# A nanobody against a ribonuclease P protein

A phenylalanine projecting from a helix, amid arginines and lysines, is the most distinctive residue of this site on the ribonuclease P protein component from Nitrospirota. All structures and effects on binding described here are computational estimates, and none has been tested by experiment.

Target sequence: MVEGLLKTEEPKGESGFRPPKVTLKRLTRPEIRNVFEKGRKVLSSAFVLFFIESRASTPPSYSIQVKKKLGTAAERNRTKRIFREALQRHKLLLKGYQLILIPRSDSKGIGLNDAVDQVMKIFLGMQRKK

Starting nanobody: QVQLQESGGGLVQAGGSLRLSCAVSGSSLLPIYTGWYRQAPGKQREFVASIWANGDTKYRDSVKGRFTISRDNAKNTVYLQMNSLKPEDTAVYYCNALVYDLDTLTLKERYWGQGTQVTVSS

Computed backbone of the complex, before any changes:
Amino acid sequence: MVEGLLKTEEPKGESGFRPPKVTLKRLTRPEIRNVFEKGRKVLSSAFVLFFIESRASTPPSYSIQVKKKLGTAAERNRTKRIFREALQRHKLLLKGYQLILIPRSDSKGIGLNDAVDQVMKIFLGMQRKK
Amino acid sequence: QVQLQESGGGLVQAGGSLRLSCAVSGSSLLPIYTGWYRQAPGKQREFVASIWANGDTKYRDSVKGRFTISRDNAKNTVYLQMNSLKPEDTAVYYCNALVYDLDTLTLKERYWGQGTQVTVSS
């Protein structure tokens, strides 16, 4: 078991100073429509991603949409949690992005490390394409 | 449930044009993907063209340059403009759509229309 994989939030400063927090937020209803209609689409082996880049000061925001055919409710919930955690680990890189992530049905058994890697690969692809 | 309404089929001479429509009913429903497929008698259904809500398109090679798929977001309608029609384009044309429900904030399954007949006479 890898004990070094604990999720770490921003530590509190020893002298009372705190670095600014980046909070990963949920997309609103109008934002979801806008991302689908105006956003770019990129594909990976594990998911389809729609995204739009806004001002860099904007907090990152997301929606994860797990299709019912992916599996049971437990499998869908696990998949959603894994991708949410993968996005959390990249939240500093995702500032200024609004994104919708739709896992492919054959990714229901994906592990967290693979999901984290797939999100990084997509982000690098997002940068290269414009 | 999601209802798709196809229209615009008919009889046309070779070299002619038709415009098919695929409309999704429901003010809360957003078709994020729409595809056109066709099936001629005795043949398997085949992909023709598709469009995503963001405008990305794809075409079967045999229709590139003759067919154009487009969307009108205000009407939740996808169009297939078919120009330079050939007898080989004769088929029942079906649309399907992957739909997002803005009221429940959930992605729905893919839905199929009932089809519209296109007949191209020589």
């Amino acid at each position: 078991m890898v004990e070094g994989l604990l999720k770490t939030e921003e530590p509190k400063g020893e002298s009372g100073f705190r670095p600014p927090k980046v909070t990963l937020k949920r997309l609103t209803r109008p934002e979801i429509r806008n991302v689908f209609e105006k956003g770019r689409k990129v594909l990976s082996s594990a998911f389809v991603l729609f995204f739009i880049e806004s001002r860099a000061s904007t907090p990152p925001s997301y929606s994860i949409q797990v299709k019912k055919k992916l599996g049971t409710a437990a499998e869908r919930n696990r998949t959603k949690r894994i991708f949410r955690e993968a996005l959390q680990r990249h939240k500093l890189l995702l500032k200024g992005y609004q994104l919708i992530l739709i896992p492919r049905s054959d990714s229901k058994g994906i592990g967290l490390n693979d999901a984290v890697d797939q999100v990084m690969k997509i982000f690098l692809g997002m940068q290269r394409k414009k | 449930q999601v209802q798709l309404q196809e229209s615009g089929g008919g009889l046309v001479q070779a070299g002619g044009s038709l415009r098919l429509s695929c409309a999704v009913s429901g003010s809360s429903l957003l078709p994020i993907y729409t595809g056109w497929y066709r099936q001629a008698p005795g043949k398997q259904r085949e992909f023709v063209a598709s469009i995503w809500a963001n405008g990305d398109t794809k075409y079967r090679d045999s229709v590139k340059g003759r067919f154009t798929i487009s969307r009108d977001n205000a009407k939740n309608t996808v169009y297939l403009q078919m120009n330079s029609l050939k007898p080989e384009d004769t088929a029942v044309y079906y649309c399907n759509a992957l739909v997002y429900d803005l009221d429940t904030l959930t992605l729905k399954e893919r839905y199929w229309g009932q089809g519209t007949q296109v007949t191209v006479s020589s």

Numbering runs sequentially along each chain and follows no antibody scheme. In the starting model, all three binding loops of the nanobody meet that phenylalanine, target Phe36: CDR1 through Leu30 and Ile32, CDR2 through Ala53 and Asn54, and CDR3 through Tyr100. Each candidate makes changes to the binder, beginning from the best design so far, and is compared with that design.

## CDR3 between target Arg29 and Gln65

The first candidate combines Leu102Phe, Leu105Val and Leu107Val. Binder Leu102 lies against target Arg29 and Arg33, Leu105 against Arg29, and Leu107 against target Gln65, Lys67 and Ile102; all three also form backbone hydrogen bonds to the target. The candidate is predicted to bind far worse and is dropped. No reliable complex emerges. The shorter, β-branched valines may fit the loop poorly, but the three effects cannot be separated.

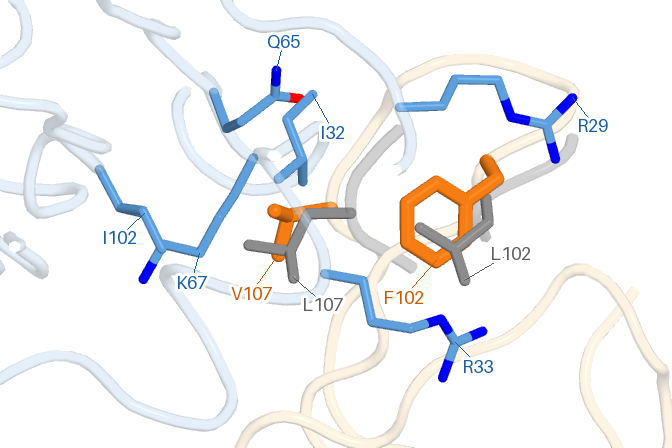
Leu107Val and Leu102Phe, with old side chains in gray, new ones in orange, and target residues including Arg29, Arg33, Gln65 and Ile102 in blue. Each close-up shows one of several predicted models, with close polar atoms joined by dashes; the discussion ignores those that don't recur across predictions.

Tyr100Lys and Leu102Asp come next. Binder Tyr100 rests on target Ile32, Phe36 and Gln65 and hydrogen-bonds to the glutamine, while Leu102 touches target Arg29 and Arg33. The modelled interaction gets much weaker, and the starting design stays. The binder has no dependable placement, perhaps because charged groups are costly to bury where a ring and a leucine lay.

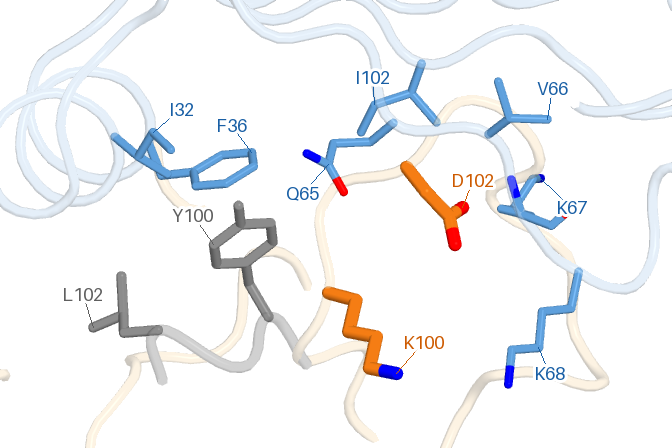
Tyr100Lys and Leu102Asp, overlaid on the earlier pose near target Ile32, Phe36 and Gln65.

Another candidate brings together Tyr100Phe, Leu102Phe and Glu109Asp. Binder Tyr100 and Leu102 cover the target helix from Arg29 to Phe36, whereas Glu109 has no stable partner. It outperforms the start in silico by a wide margin and becomes the best design so far.

Binder Phe100 keeps the tyrosine's packing without its hydrogen bond, and Phe102 adds target Ile32 to the leucine's contacts. Binder Asp109 hydrogen-bonds to the backbone of target Lys68 and Lys69. Broader nonpolar contact and this new anchor plausibly outweigh the loss of salt bridges from binder Asp56 to target Lys41 and binder Asp103 to target Arg29, although no single change can claim the gain.

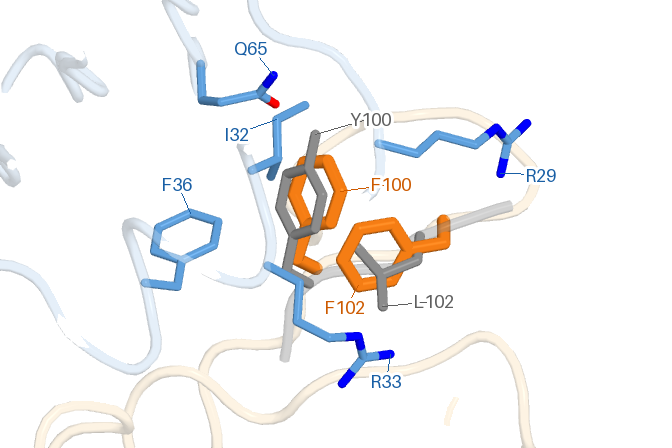
Tyr100Phe and Leu102Phe beside target Arg29, Ile32, Arg33, Phe36 and Gln65.

## CDR1 and CDR3 across the helix and sheet

Leu30Lys, Phe102Glu and Leu107Thr replace three nonpolar side chains. Binder Leu30 touches target Phe36 and Glu37, Phe102 covers target Arg29, Ile32 and Arg33, and Leu107 meets target Gln65, Lys67 and Ile102. The set is predicted to be very harmful and is discarded. With no trustworthy complex to inspect, one can only infer that charges complementary to nearby target residues do not make up for lost hydrophobic packing.

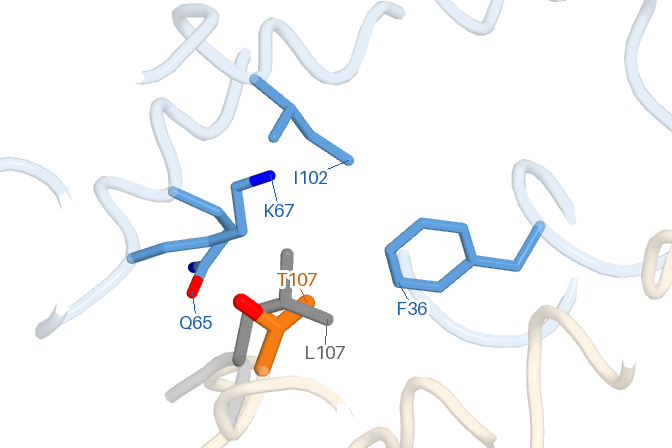
Leu107Thr, superimposed on the earlier pose with target Phe36, Gln65, Lys67 and Ile102.

Of the residues altered by Ser28Asp, Leu105Ile and Arg110Asp, only Leu105 steadily engages the target, touching Arg29 and bonding through its backbone to Gln65. The changes are predicted to be harmless but offer no clear gain, so they are not kept. Binder Ile105 retains the packing and loses the hydrogen bond, and neither new aspartate finds a partner. Elsewhere, binder Asp56 regains its salt bridge with target Lys41. Extra negative charge alone seems to achieve little, even against this basic site.

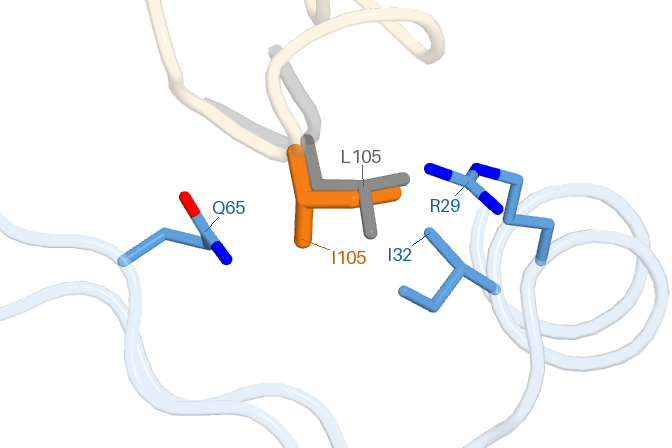
Leu105Ile with target Arg29, Ile32 and Gln65.

Ile32Tyr alters a binder residue that leans on target Phe36, and its companion, Thr106Lys, alters one that only grazes target Gln65. By the score, this candidate is far inferior, and it is set aside. Its binding geometry is unresolved. Tyrosine may crowd the target's ring, or lysine may be repelled by the basic surface.

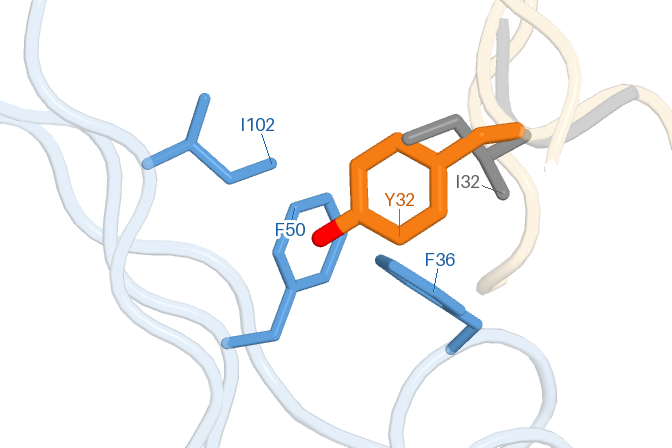
Ile32Tyr, placed on the earlier pose near target Phe36, Phe50 and Ile102.

The next candidate carries Leu30Phe, Ala53Leu and the reversion Phe102Leu. Beforehand, binder Leu30 contacts target Phe36 and Glu37, Ala53 contacts Glu37, and Phe102 spans target Arg29, Ile32 and Arg33. Predicted binding is much worse, and the changes are dropped. Binder Phe30 and Leu53 both reach target Phe36, but Leu102 only brushes the two arginines. That thinner contact suggests a benefit from the ring at position 102, though the other changes may share responsibility.

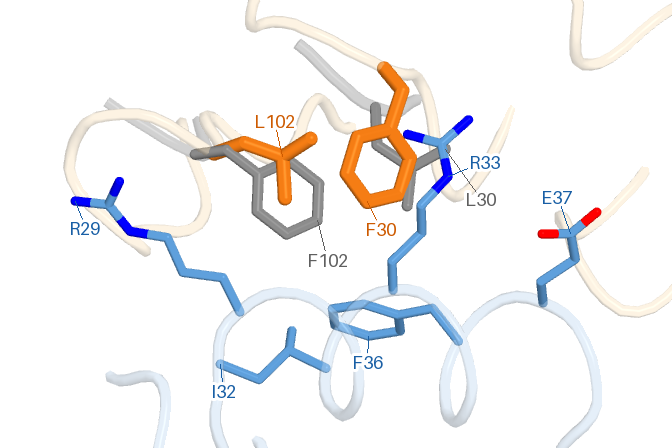
Leu30Phe and Phe102Leu alongside target Arg29, Ile32, Arg33, Phe36 and Glu37.

## CDR2 around target Gly39 and Lys41

Asn54Glu, Asp56Glu and Phe100Asn involve two loops. Binder Asn54 shares a backbone hydrogen bond with target Phe36 and also bonds to the backbone of Gly39. Binder Asp56 scarcely reaches target Lys41, and Phe100 sits on target Ile32, Phe36 and Gln65. The candidate heavily underperforms in silico and is not retained. No convincing bound arrangement appears, possibly because both the asparagine's hydrogen bonding and the aromatic cover on the helix are disturbed.

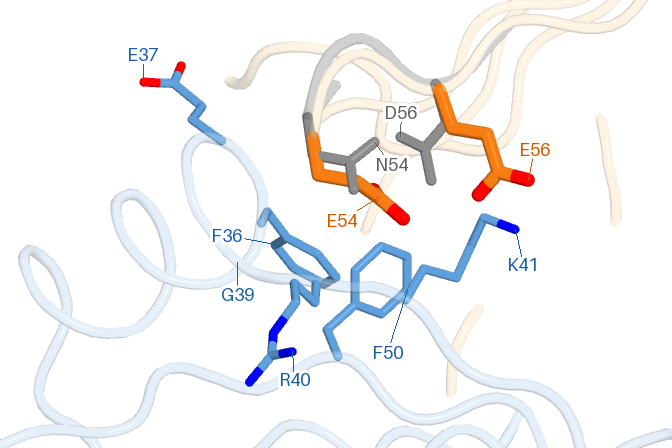
Asn54Glu and Asp56Glu, overlaid on the earlier pose by target Phe36, Gly39 and Lys41.

Ala53Leu, Asn54Phe and Asp109Ser follow. Binder Ala53 touches target Glu37, while Asn54 bonds to the target backbone at Phe36 and Gly39, and Asp109 does so at Lys68 and Lys69. The modelled interaction becomes far weaker, leaving the best design so far in place. The new contacts are uncertain, but a phenyl side chain cannot reproduce an amide's hydrogen bonds, and serine may be a poor substitute for the carboxylate.

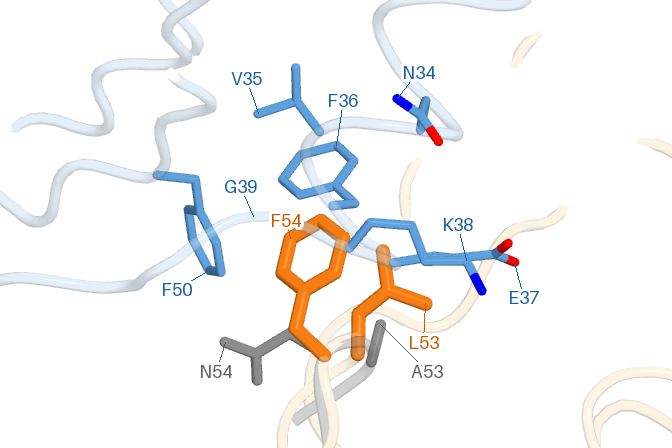
Asn54Phe and Ala53Leu, set on the earlier pose near target Phe36, Glu37 and Gly39.

With Ile32Phe, Trp52Ser and Leu105Arg, every loop changes. Binder Ile32 adjoins target Phe36, Trp52 lies over target Lys41 and Phe50, and Leu105 rests against target Arg29. This combination is predicted to be severely harmful and is rejected. The model cannot place the binder with confidence. Removing the broad indole surface could explain this, as could bringing one arginine toward another or enlarging binder residue 32.

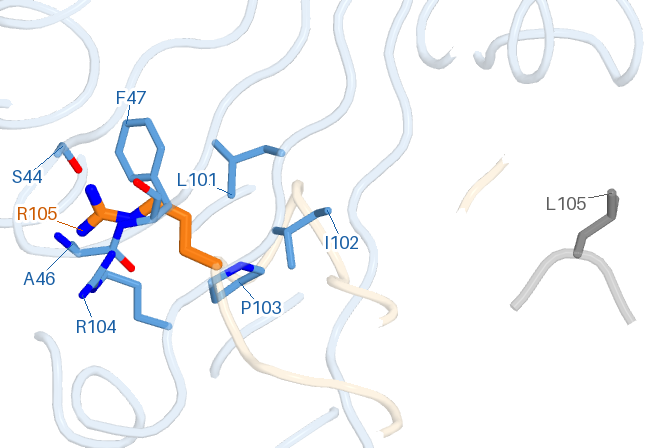
Leu105Arg, superimposed on the earlier pose, with target residues including Phe47, Ile102 and Arg104.

Ala53Leu and Asn54Asp are confined to CDR2, where the alanine meets target Glu37 and the asparagine holds the backbone of target Phe36 and Gly39. The candidate is inferior by the score and is not carried forward. Binder Leu53 now touches target Phe36, and Asp54 trades the hydrogen bonds for a salt bridge with target Lys41. Aspartate resembles asparagine in shape but lacks its side-chain donor, so backbone recognition may be worth more here than an ion pair. The leucine's share is unknown.

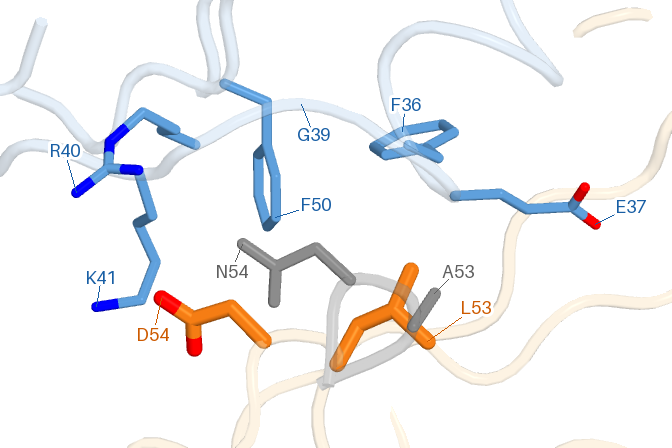
Asn54Asp and Ala53Leu beside target Phe36, Glu37, Gly39 and Lys41.

Trp52Ala and Phe102Gln replace the binder's aromatic contacts with target Lys41 and Phe50 and with target Arg29, Ile32 and Arg33, respectively. The pair is predicted to bind far worse and is abandoned. Binder Ala52 makes no lasting contact, while Gln102 touches and hydrogen-bonds to target Arg33. The whole binder shifts, and its Asn54 loses the backbone bond to target Phe36. The two rings may therefore help to fix the nanobody's orientation.

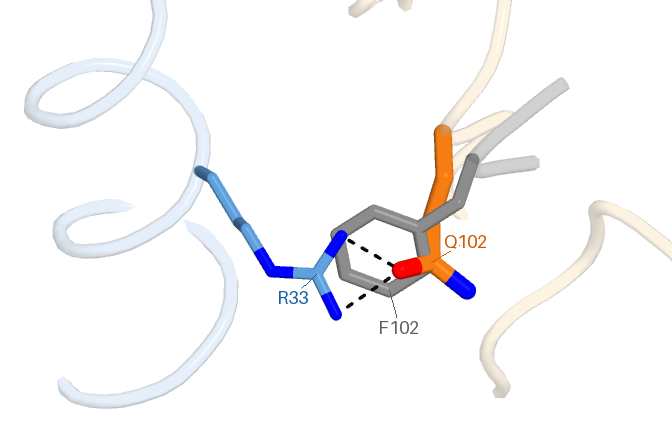
Phe102Gln near target Arg33, with the old binder overlaid on the new pose.

## The flanks of CDR3 and the loops beside target Phe36

Asp101Asn and Lys108Ser neutralize two CDR3 residues that have no persistent contact with the target. The modelled interaction gets stronger, making this the best design so far. Binder Asn101 still has no partner, and Ser108 only skims target Lys67, while binder Asp56 recovers its salt bridge with target Lys41. The local contacts do not explain the gain, although removing a lysine near a basic patch may ease repulsion.

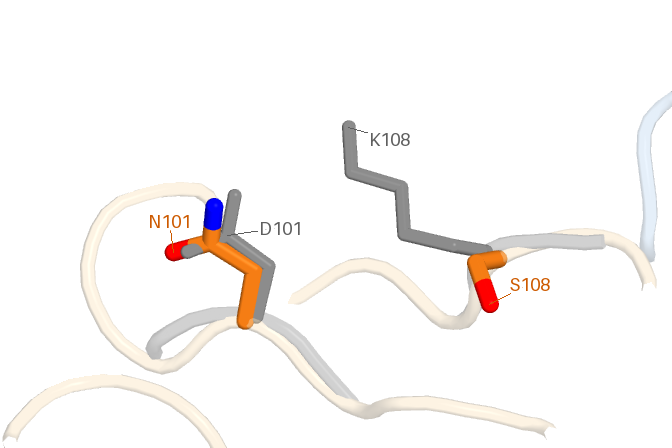
Lys108Ser and Asp101Asn, with no target residue near enough to be drawn.

In CDR1, Leu30Tyr and Ile32Ser alter two binder residues that both touch target Phe36, with the leucine also reaching Glu37. This candidate underperforms greatly in silico, and neither change is kept. It yields no well-defined complex. A likely reading is that the target's ring prefers these aliphatic neighbours to a bulkier phenol and a small hydroxyl group.

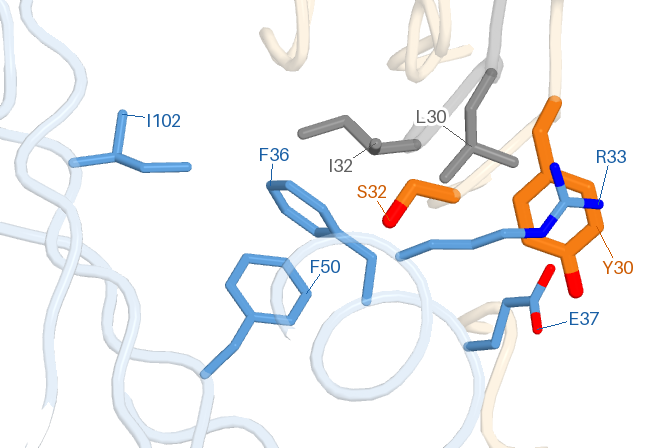
Leu30Tyr and Ile32Ser with target Arg33, Phe36, Glu37 and Phe50.

Ser28Asn, Leu29Ile and Leu98Glu are tried together. Binder Ser28 and Leu29 lack steady contacts, and Leu98 lies just within reach of target Lys67. The candidate is superior by the score and takes over as the best design so far. Binder Glu98 forms a salt bridge with that lysine, Ile29 lightly touches target Arg33, and Asn28 remains unengaged. The ion pair is the most plausible contributor, since it sacrifices almost no packing against the target, but it is not tested alone.

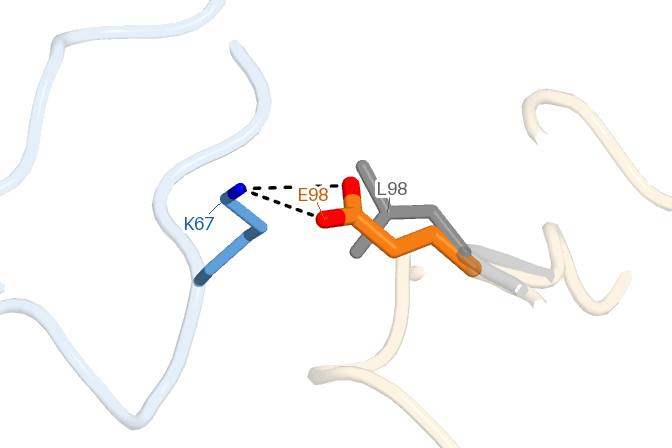
Leu98Glu next to target Lys67.

Ile32Phe and Asn54Ser return to target Phe36, which binder Ile32 presses against and Asn54 hydrogen-bonds to, along with target Gly39. The changes are predicted to be strongly harmful and are discarded. Binder Phe32 still meets the target's ring, but Ser54 makes only glancing contacts, and binder Asp109 loses its hold on target Lys68. Loss of the asparagine's bonds is a reasonable explanation, though the added bulk at binder position 32 may also matter.

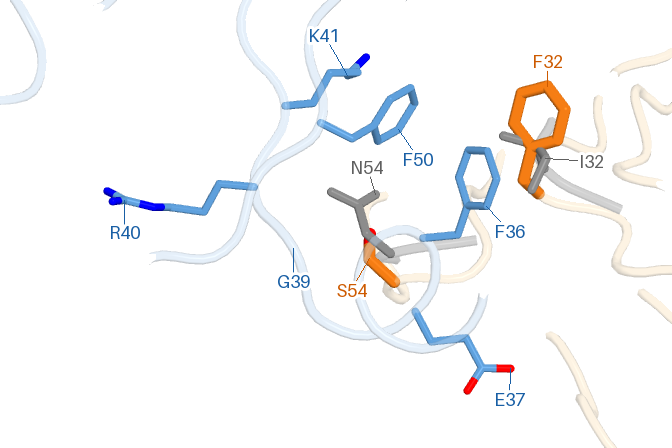
Asn54Ser and Ile32Phe near target Phe36, Glu37, Gly39 and Phe50.

## The interface as a whole

The best design overall carries Ser28Asn, Leu29Ile, Leu98Glu, Tyr100Phe, Asp101Asn, Leu102Phe, Lys108Ser and Glu109Asp. It is predicted to bind far better than the start, and its interface is modelled with confidence.

Final nanobody: QVQLQESGGGLVQAGGSLRLSCAVSGSNILPIYTGWYRQAPGKQREFVASIWANGDTKYRDSVKGRFTISRDNAKNTVYLQMNSLKPEDTAVYYCNAEVFNFDTLTLSDRYWGQGTQVTVSS

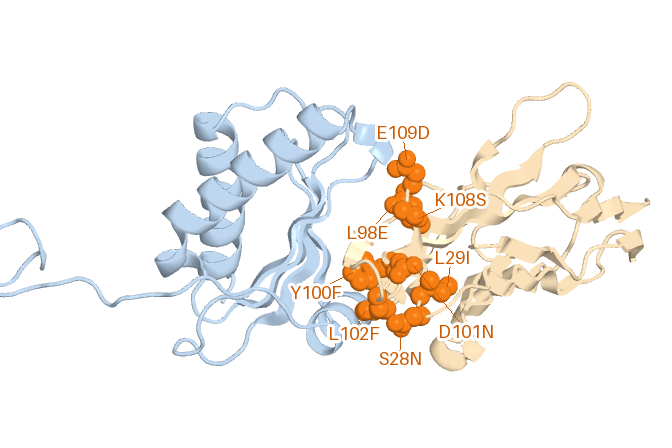
The final complex, with the target in pale blue, the binder in pale orange, and side chains that differ from the start as orange spheres.

Because changes always come in groups, preferences at single positions remain inferences. The predictions favor a nonpolar collar around target Phe36, made of binder Leu30, Ile32 and Phe100, with Phe102 extending it along the helix. They also favor keeping the large ring of binder Trp52 over target Lys41 and Phe50, and aliphatic side chains at binder positions 105 and 107 near target Gln65; isoleucine appears tolerated at 105.

Polar groups are favored where they have a specific partner: binder Asn54 and Asp109 for the target's backbone, and binder Asp56 and Glu98 for target Lys41 and Lys67. The predictions argue against replacing Asn54, enlarging binder residues 30, 32 or 53, and exchanging the central hydrophobic contacts for polar or charged ones, even when an opposite charge lies close by.